The target was the 3-demethylubiquinone-9 3-methyltransferase of Gordonia, or possibly one domain of it. Its binding site was a surface of β-strands bordered by loops.

Target sequence: MAAQLNPYLMLGDTARPALEFYRGVLGGELTFRTYADMPGTPPESADRILHGSLVTTHGLVIMAADSPEGVDAPRGQNIAVSINGPDADTTQAWWDGLSDGATVEAPFTMAPWGHRFGMFIDRFGIRWMVSDGE

The starting design was a helical minibinder of 93 residues: SNAAYFQRVALFFAQPALVKKLKSPKAKYNLLLFTLGQTLIVFEEADDASPKEREALKKMILDGFDAVAKDVGGEMKDAVKKVRKALDKKFAQ

Co-folded model of the target and the binder:
């Protein structure tokens, strides 16, 4: 696959029941990672969802996490469109175009190993996460 | 594989701008743990990373933690120090 697009959902404390519900309808493989083995996690938070991923039987991808307490966004702002570009030049062009007129939340930054990531709220109020893929 | 793992770490490394907009030290701490958790998932799933790549991942995780943690103050300072100490122990040989 050359490029990917999927939602990333910040779901308060409901990521597990939401993804389980979605799998019940869409089918597929569901994986969860919790805070259980993380340093600094109070015991009552150990079962919170750090990252969840549903890959449906038809190849659709939905990702979600429980929102950190006090970091919740209003409804509609708790969803990002995540896009993973096929190569550096194409993804740079996507970033340049999509972020025109945007409020940049994280600049499109190259990591030491050549991968980039950035985040913005576009001129229409949609949050985007943009990264280069392999 | 290794590129995908580093990509996910980079996705969450950019959270320092978000933490500066939060008002509560506790909310900032919770975001720090979330950010650290995301990067530790990538580190633990990087089974095919070379020793050099694993050390680069450790450095990126520590740098990302420190970048967010510098804005986590007040009543959460001691908790942040305990987490950093545990993280250093986890990465120690």
């Amino acid at each position: 696959m050359a490029a990917q697009l999927n939602p990333y959902l910040m779901l308060g404390d409901t990521a597990r029941p939401a993804l389980e519900f979605y799998r019940g309808v869409l089918g597929g493989e569901l994986t969860f990672r919790t805070y259980a083995d993380m340093p600094g996690t109070p015991p009552e938070s150990a079962d919170r969802i750090l990252h969840g991923s549903l890959v449906t039987t038809h190849g659709l991808v939905i990702m979600a996490a429980d929102s950190p307490e006090g970091v919740d966004a209003p409804r509609g702002q708790n969803i990002a469109v995540s896009i993973n570009g096929p190569d550096a030049d194409t993804t740079q062009a996507w970033w340049d175009g999509l972020s025109d007129g945007a409020t940049v939340e994280a600049p499109f930054t190259m990591a030491p190993w050549g991968h980039r990531f950035g985040m913005f709220i576009d001129r229409f109020g949609i949050r985007w996460m943009v990264s280069d893929g392999e | 594989s290794n590129a995908a793992y580093f990509q996910r770490v980079a996705l969450f490394f950019a959270q320092p701008a978000l933490v500066k907009k939060l008002k509560s030290p506790k909310a900032k701490y919770n975001l720090l743990l979330f950010t650290l958790g995301q990067t530790l998932i990538v580190f633990e799933e990087a089974d095919d990373a070379s020793p050099k790549e694993r050390e680069a991942l450790k450095k990126m995780i520590l740098d990302g933690f420190d970048a967010v943690a510098k804005d986590v103050g007040g009543e959460m300072k001691d908790a942040v120090k305990k987490v950093r100490k545990a993280l250093d122990k986890k990465f120690a040989q």

The binder's third helix made most of the initial contacts. Its Phe34 lay against target Met10, Leu50, Ala65 and Pro68, while its Glu44 and Glu45 paired with target Arg33. The first helix reached target His51, Trp113 and Phe117. All structures and effects on binding described here were computed, not measured.

The first trial put histidine in place of Leu18 and proline in place of Ile41, and the design ranked worse. His18 made no steady contact, and Pro41 kept isoleucine's contact with target Arg33 but lost Leu50 as the binder shifted. Proline may have distorted the third helix, though neither swap was tested alone. The starting design remained the parent, the best so far.

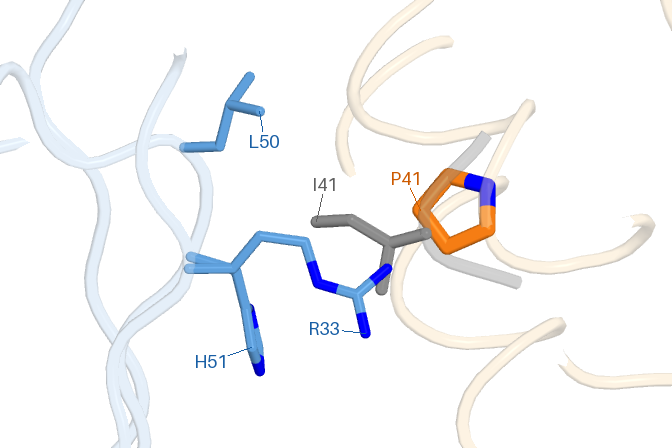
Proline in place of Ile41 near target Arg33, Leu50 and His51, with the old side chain gray, the new one orange and target residues blue. These views use one predicted model apiece and draw its polar contacts as dashes; some don't hold up in repeat predictions, and the text doesn't count them.

With valine in place of Leu33 and aspartate in place of Gly37, the modelled interaction got much weaker. Leu33 had rested on target Met38, and Gly37 had grazed target Met38 and Leu50. The variant could not be placed reliably, so there were no new contacts to interpret.

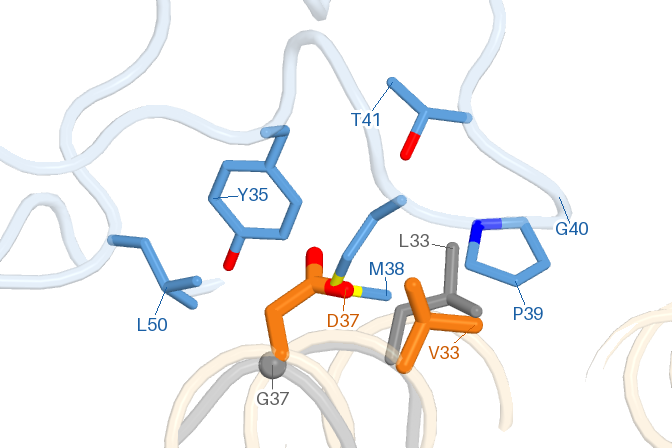
Valine in place of Leu33 and aspartate in place of Gly37, overlaid on the parent's pose near target Tyr35, Met38 and Leu50.

Isoleucine in place of Gly37 ranked far worse, again without a trustworthy binding arrangement. Target Met38 and Leu50 offered hydrophobic company, but the helix probably ran too close to them to admit a bulky, branched side chain.

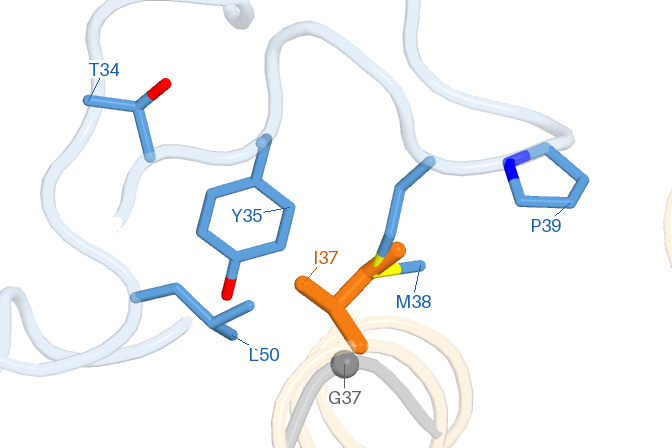
Isoleucine in place of Gly37, overlaid on the parent's pose near target Tyr35, Met38 and Leu50.

Histidine in place of Phe6, together with asparagine in place of Arg8, outperformed the parent in silico. Phe6 had touched target Trp113, and Arg8 had hydrogen-bonded to target His51. In the shifted pose, His6 met that histidine and Asn8 had no steady partner, while binder Tyr5, Val9 and Phe13 gained target Met63, Tyr8 and Met10, respectively. This reseating of the first helix may explain the gain. Both swaps entered the new parent.

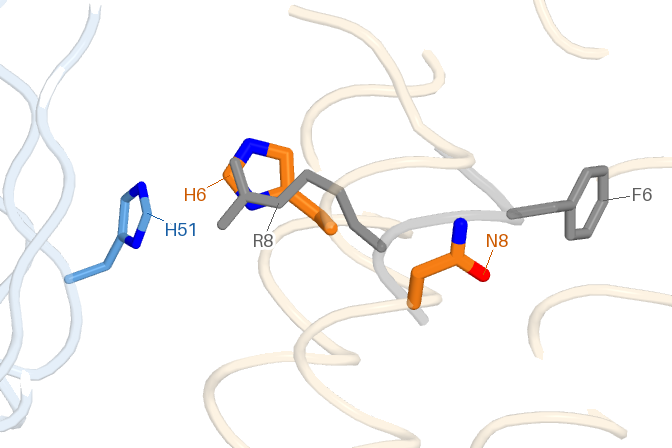
Histidine in place of Phe6 and asparagine in place of Arg8, with target His51.

Valine in place of Leu33, now on its own, had a negative predicted effect. Leucine had only skimmed the target loop from Tyr35 to Thr41, whereas valine settled against Tyr35, and binder Leu40 gained target Met38. These contacts did not explain the decline.

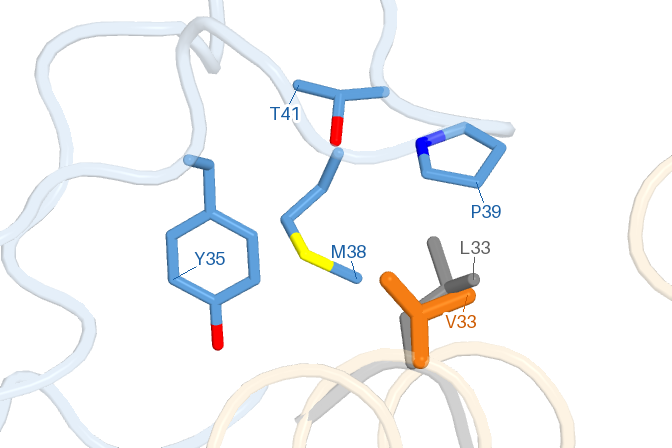
Valine in place of Leu33 beside target Tyr35, Met38, Pro39 and Thr41.

The next trial, valine in place of Phe13 and proline in place of Leu40, was predicted to destabilize the complex greatly. Phe13's contact with target Met10 vanished, and neither new residue held a partner. As the binder moved, its Val9 and Ile41 also lost their packing. The missing ring, a proline within the helix, or both could have been responsible.

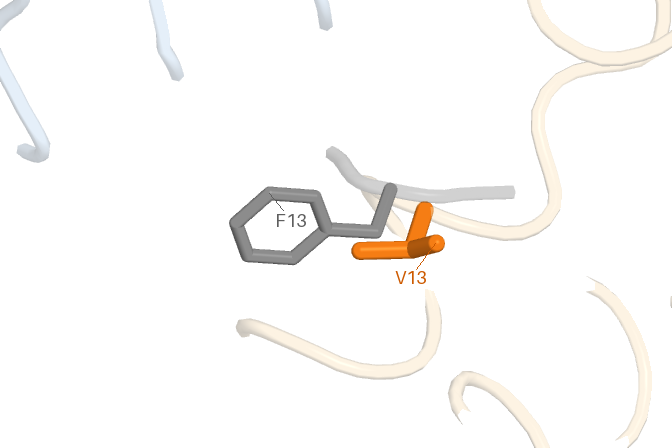
Valine in place of Phe13, with no target residue near enough to be drawn.

Methionine in place of Tyr5 and tyrosine in place of Leu33 left the ranking about the same, and the parent was kept. Met5 retained target Met63 and added Gln4 and Val61. Tyr33 went beyond leucine's light touch, packing against target Tyr35 and Met38 and hydrogen-bonding to Pro39 and Thr41. Either the extra contacts were worth little or the swaps offset each other.

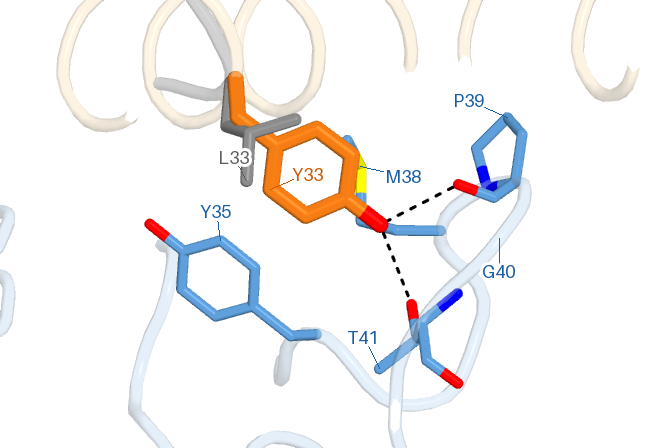
Tyrosine in place of Leu33 beside target Tyr35, Met38, Pro39 and Thr41.

Leucine in place of Phe34 made the modelled interaction much weaker. It still reached target Leu50 and Pro68, but no longer Met10 or Ala65. Hydrophobicity alone was apparently insufficient, and the broad, flat ring probably filled this space better.

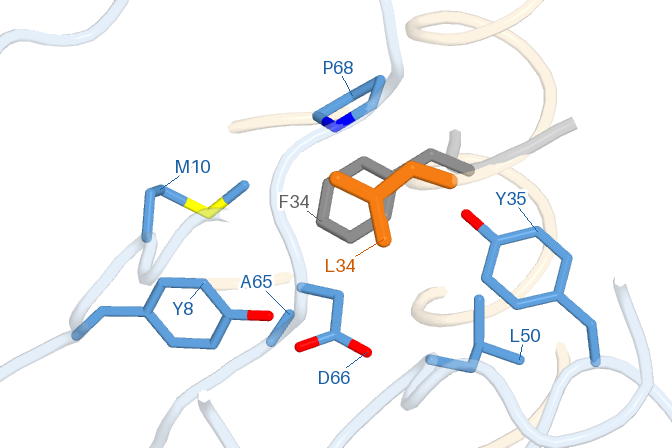
Leucine in place of Phe34 among target Met10, Leu50, Ala65 and Pro68.

Arginine in place of Gly37 underperformed in silico. Unlike glycine, it lay along target Tyr35 and Met38 and hydrogen-bonded to Thr41. However, the pose changed, separating binder Phe34 from target Ala65 and binder Ala86 from target Pro39. Making room for the long side chain seemed to cost more than it returned.

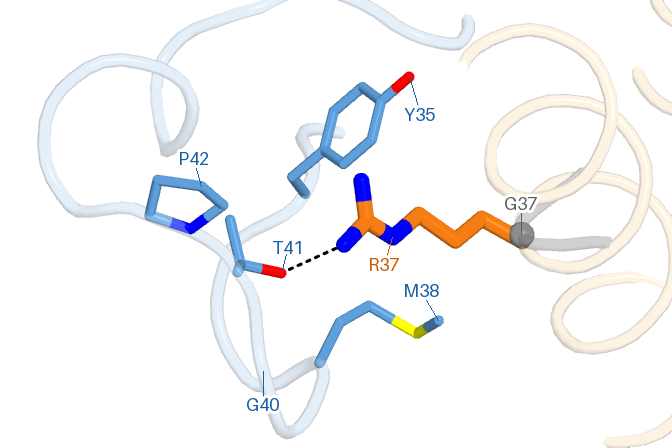
Arginine in place of Gly37 near target Tyr35, Met38 and Thr41.

For arginine in place of Glu44, the predicted effect was strongly negative. A salt bridge to target Arg33 gave way to two positive charges close together, and the binder shifted. Trading attraction for repulsion was the likely cause.

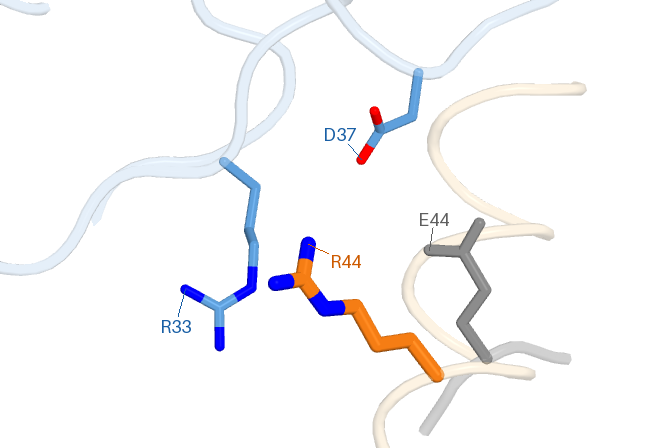
Arginine in place of Glu44 near target Arg33 and Asp37.

Lysine in place of Asn30 ranked far worse. Asparagine had hydrogen-bonded to the backbone of target Glu69; lysine instead lay against that residue and formed a salt bridge, while binder Ala27 lost target Gly70. A short link to the backbone may have located the helix more precisely than a flexible charge pair could.

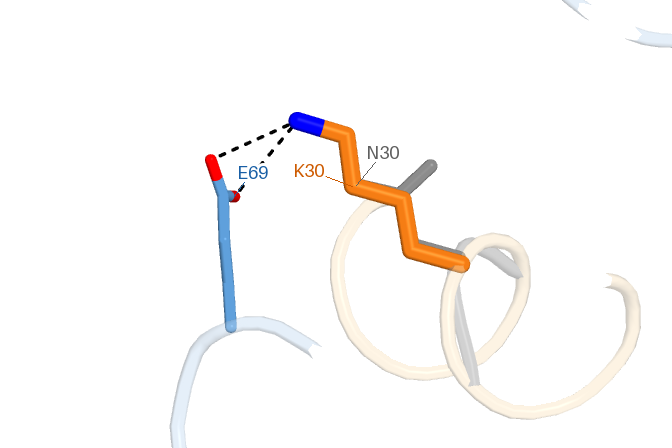
Lysine in place of Asn30 beside target Glu69.

Aspartate in place of Ala27 with leucine in place of Val83 was predicted to destabilize the complex. Both positions kept their target partners, Gly70 and Pro39 respectively, but binder Asn30 lost its bond to the target Glu69 backbone. That again suggested the bond mattered, although neither swap could be singled out.

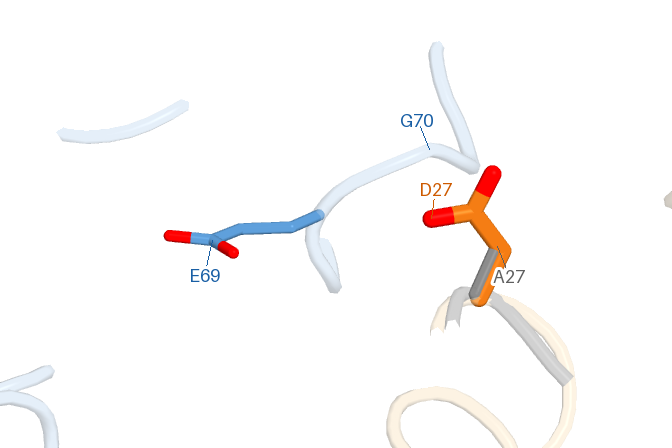
Aspartate in place of Ala27 beside target Glu69 and Gly70.

With tryptophan in place of Gly37, the design fell far below the parent in silico. The ring touched target Tyr35, Met38, Thr41 and Leu50, much more than glycine had, but binder Phe13, Phe34 and Leu36 each lost a contact. Its bulk probably disturbed the surrounding fit.

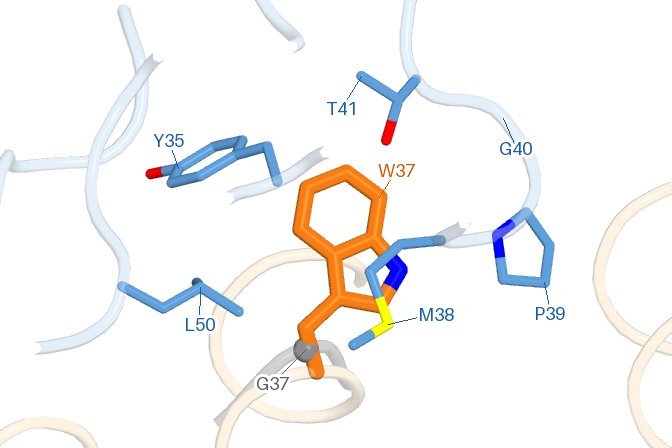
Tryptophan in place of Gly37 among target Tyr35, Met38, Thr41 and Leu50.

Isoleucine in place of Phe34 had a large negative predicted effect. Like leucine, it held target Leu50 and Pro68 and gave up Met10 and Ala65. New contacts, including its own with target Tyr35, did not compensate, strengthening the case for an aromatic ring here.

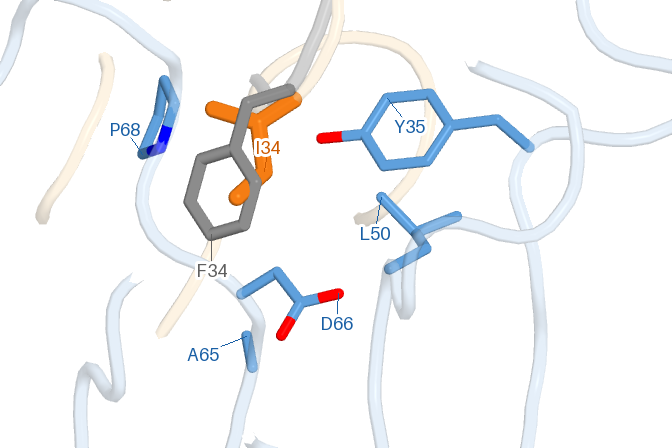
Isoleucine in place of Phe34 near target Tyr35, Leu50, Ala65 and Pro68.

Alanine in place of Gly37 made the modelled interaction stronger, and this design became the parent. Its methyl group nestled against target Tyr35, Met38 and Leu50, where glycine had made only glancing contact. Binder Tyr5 gained target His51, and binder Phe12 gained target Met10 and Arg127. Alanine plausibly filled a small gap while favoring the helix. Some contacts lapsed, including binder Phe34 with target Ala65, so that particular contact seemed dispensable.

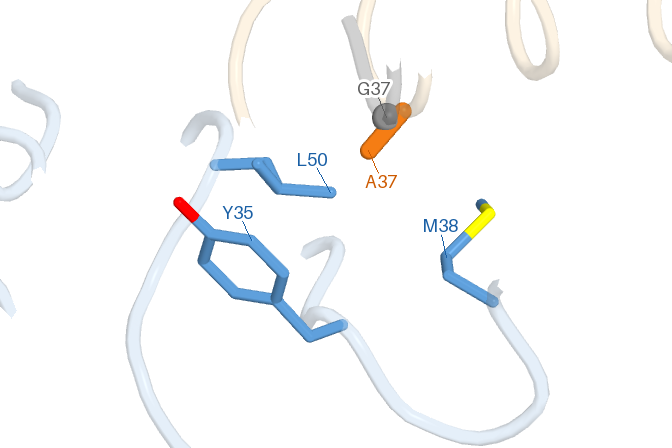
Alanine in place of Gly37 among target Tyr35, Met38 and Leu50.

Glutamate in place of Tyr5 and glutamine in place of His6 ranked far worse. Both old rings had leaned on target His51, with the tyrosine also touching target Met63 and hydrogen-bonding to Gln4. Glu5 found no steady partner, while Gln6 bonded to target Asn84, Ser131 and Asp132 in an altered pose. Those polar links apparently could not replace the first helix's former packing.

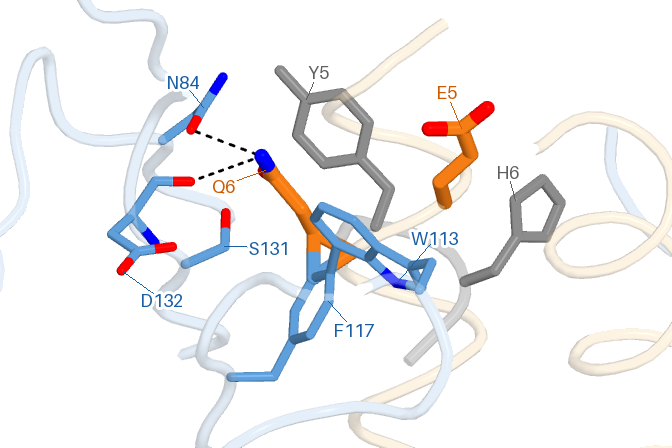
Glutamate in place of Tyr5 and glutamine in place of His6, with target Asn84, Ser131 and Asp132.

Tyrosine in place of Leu31 was predicted to destabilize the complex substantially. Leucine had brushed target Pro68 and Val71, and tyrosine pressed more closely on Val71. Binder Tyr5, Phe12 and Phe13 all lost contacts, however, suggesting that the larger residue was accommodated at the first helix's expense.

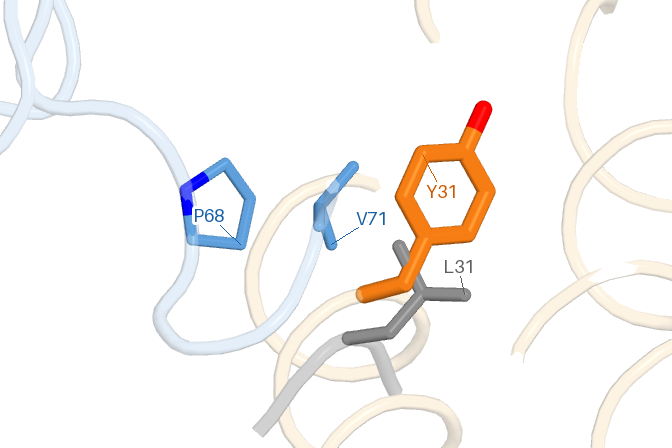
Tyrosine in place of Leu31 beside target Pro68 and Val71.

With tryptophan in place of Leu11, the modelled interaction got much weaker. Leucine had rested on target Phe117, whereas tryptophan made no lasting contact. The binder shifted, its Tyr5 leaving target His51 and its Phe12 leaving target Met10 and Arg127. The indole was probably too large for leucine's seat.

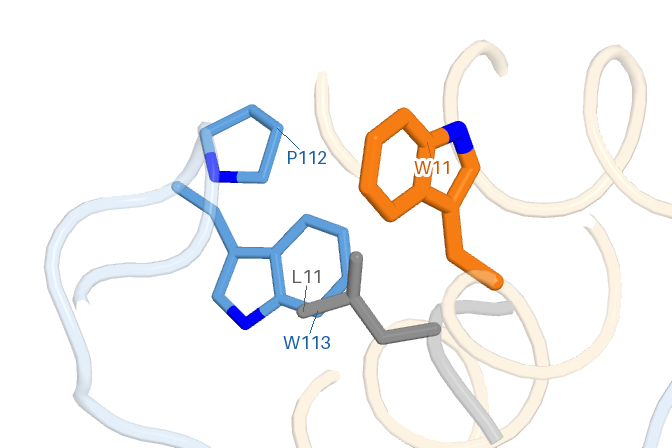
Tryptophan in place of Leu11 near target Pro112 and Trp113.

The best design overall carried histidine in place of Phe6, asparagine in place of Arg8 and alanine in place of Gly37. It ranked better than the start, and its interface was predicted with moderate confidence.

Final sequence: SNAAYHQNVALFFAQPALVKKLKSPKAKYNLLLFTLAQTLIVFEEADDASPKEREALKKMILDGFDAVAKDVGGEMKDAVKKVRKALDKKFAQ

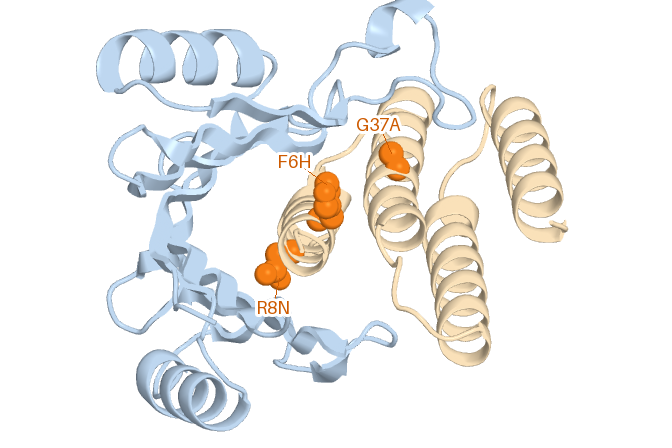
The final complex, with the target pale blue, the binder pale orange and the side chains that differ from the start as orange spheres.

Against this target, the predictions favored a closely seated third helix. On the binder, that meant an aromatic Phe34 against target Leu50 and Pro68, a small alanine at position 37 against target Tyr35, Met38 and Leu50, Asn30 bonded to the target Glu69 backbone, and an acidic Glu44 facing target Arg33. Leucine was preferred to tyrosine at binder position 31 and to valine at 33.

In the first helix, they favored a medium-sized Leu11 on target Phe117. The preferred pose also set the rings of binder Tyr5 and His6 on target His51, and those of binder Phe12 and Phe13 on target Met10, though their separate contributions were not established. The predictions argued against large side chains at binder position 37, aliphatic replacements at 34, positive charge at 30 or 44, tryptophan at 11 and, on the evidence of paired swaps, proline within the third helix.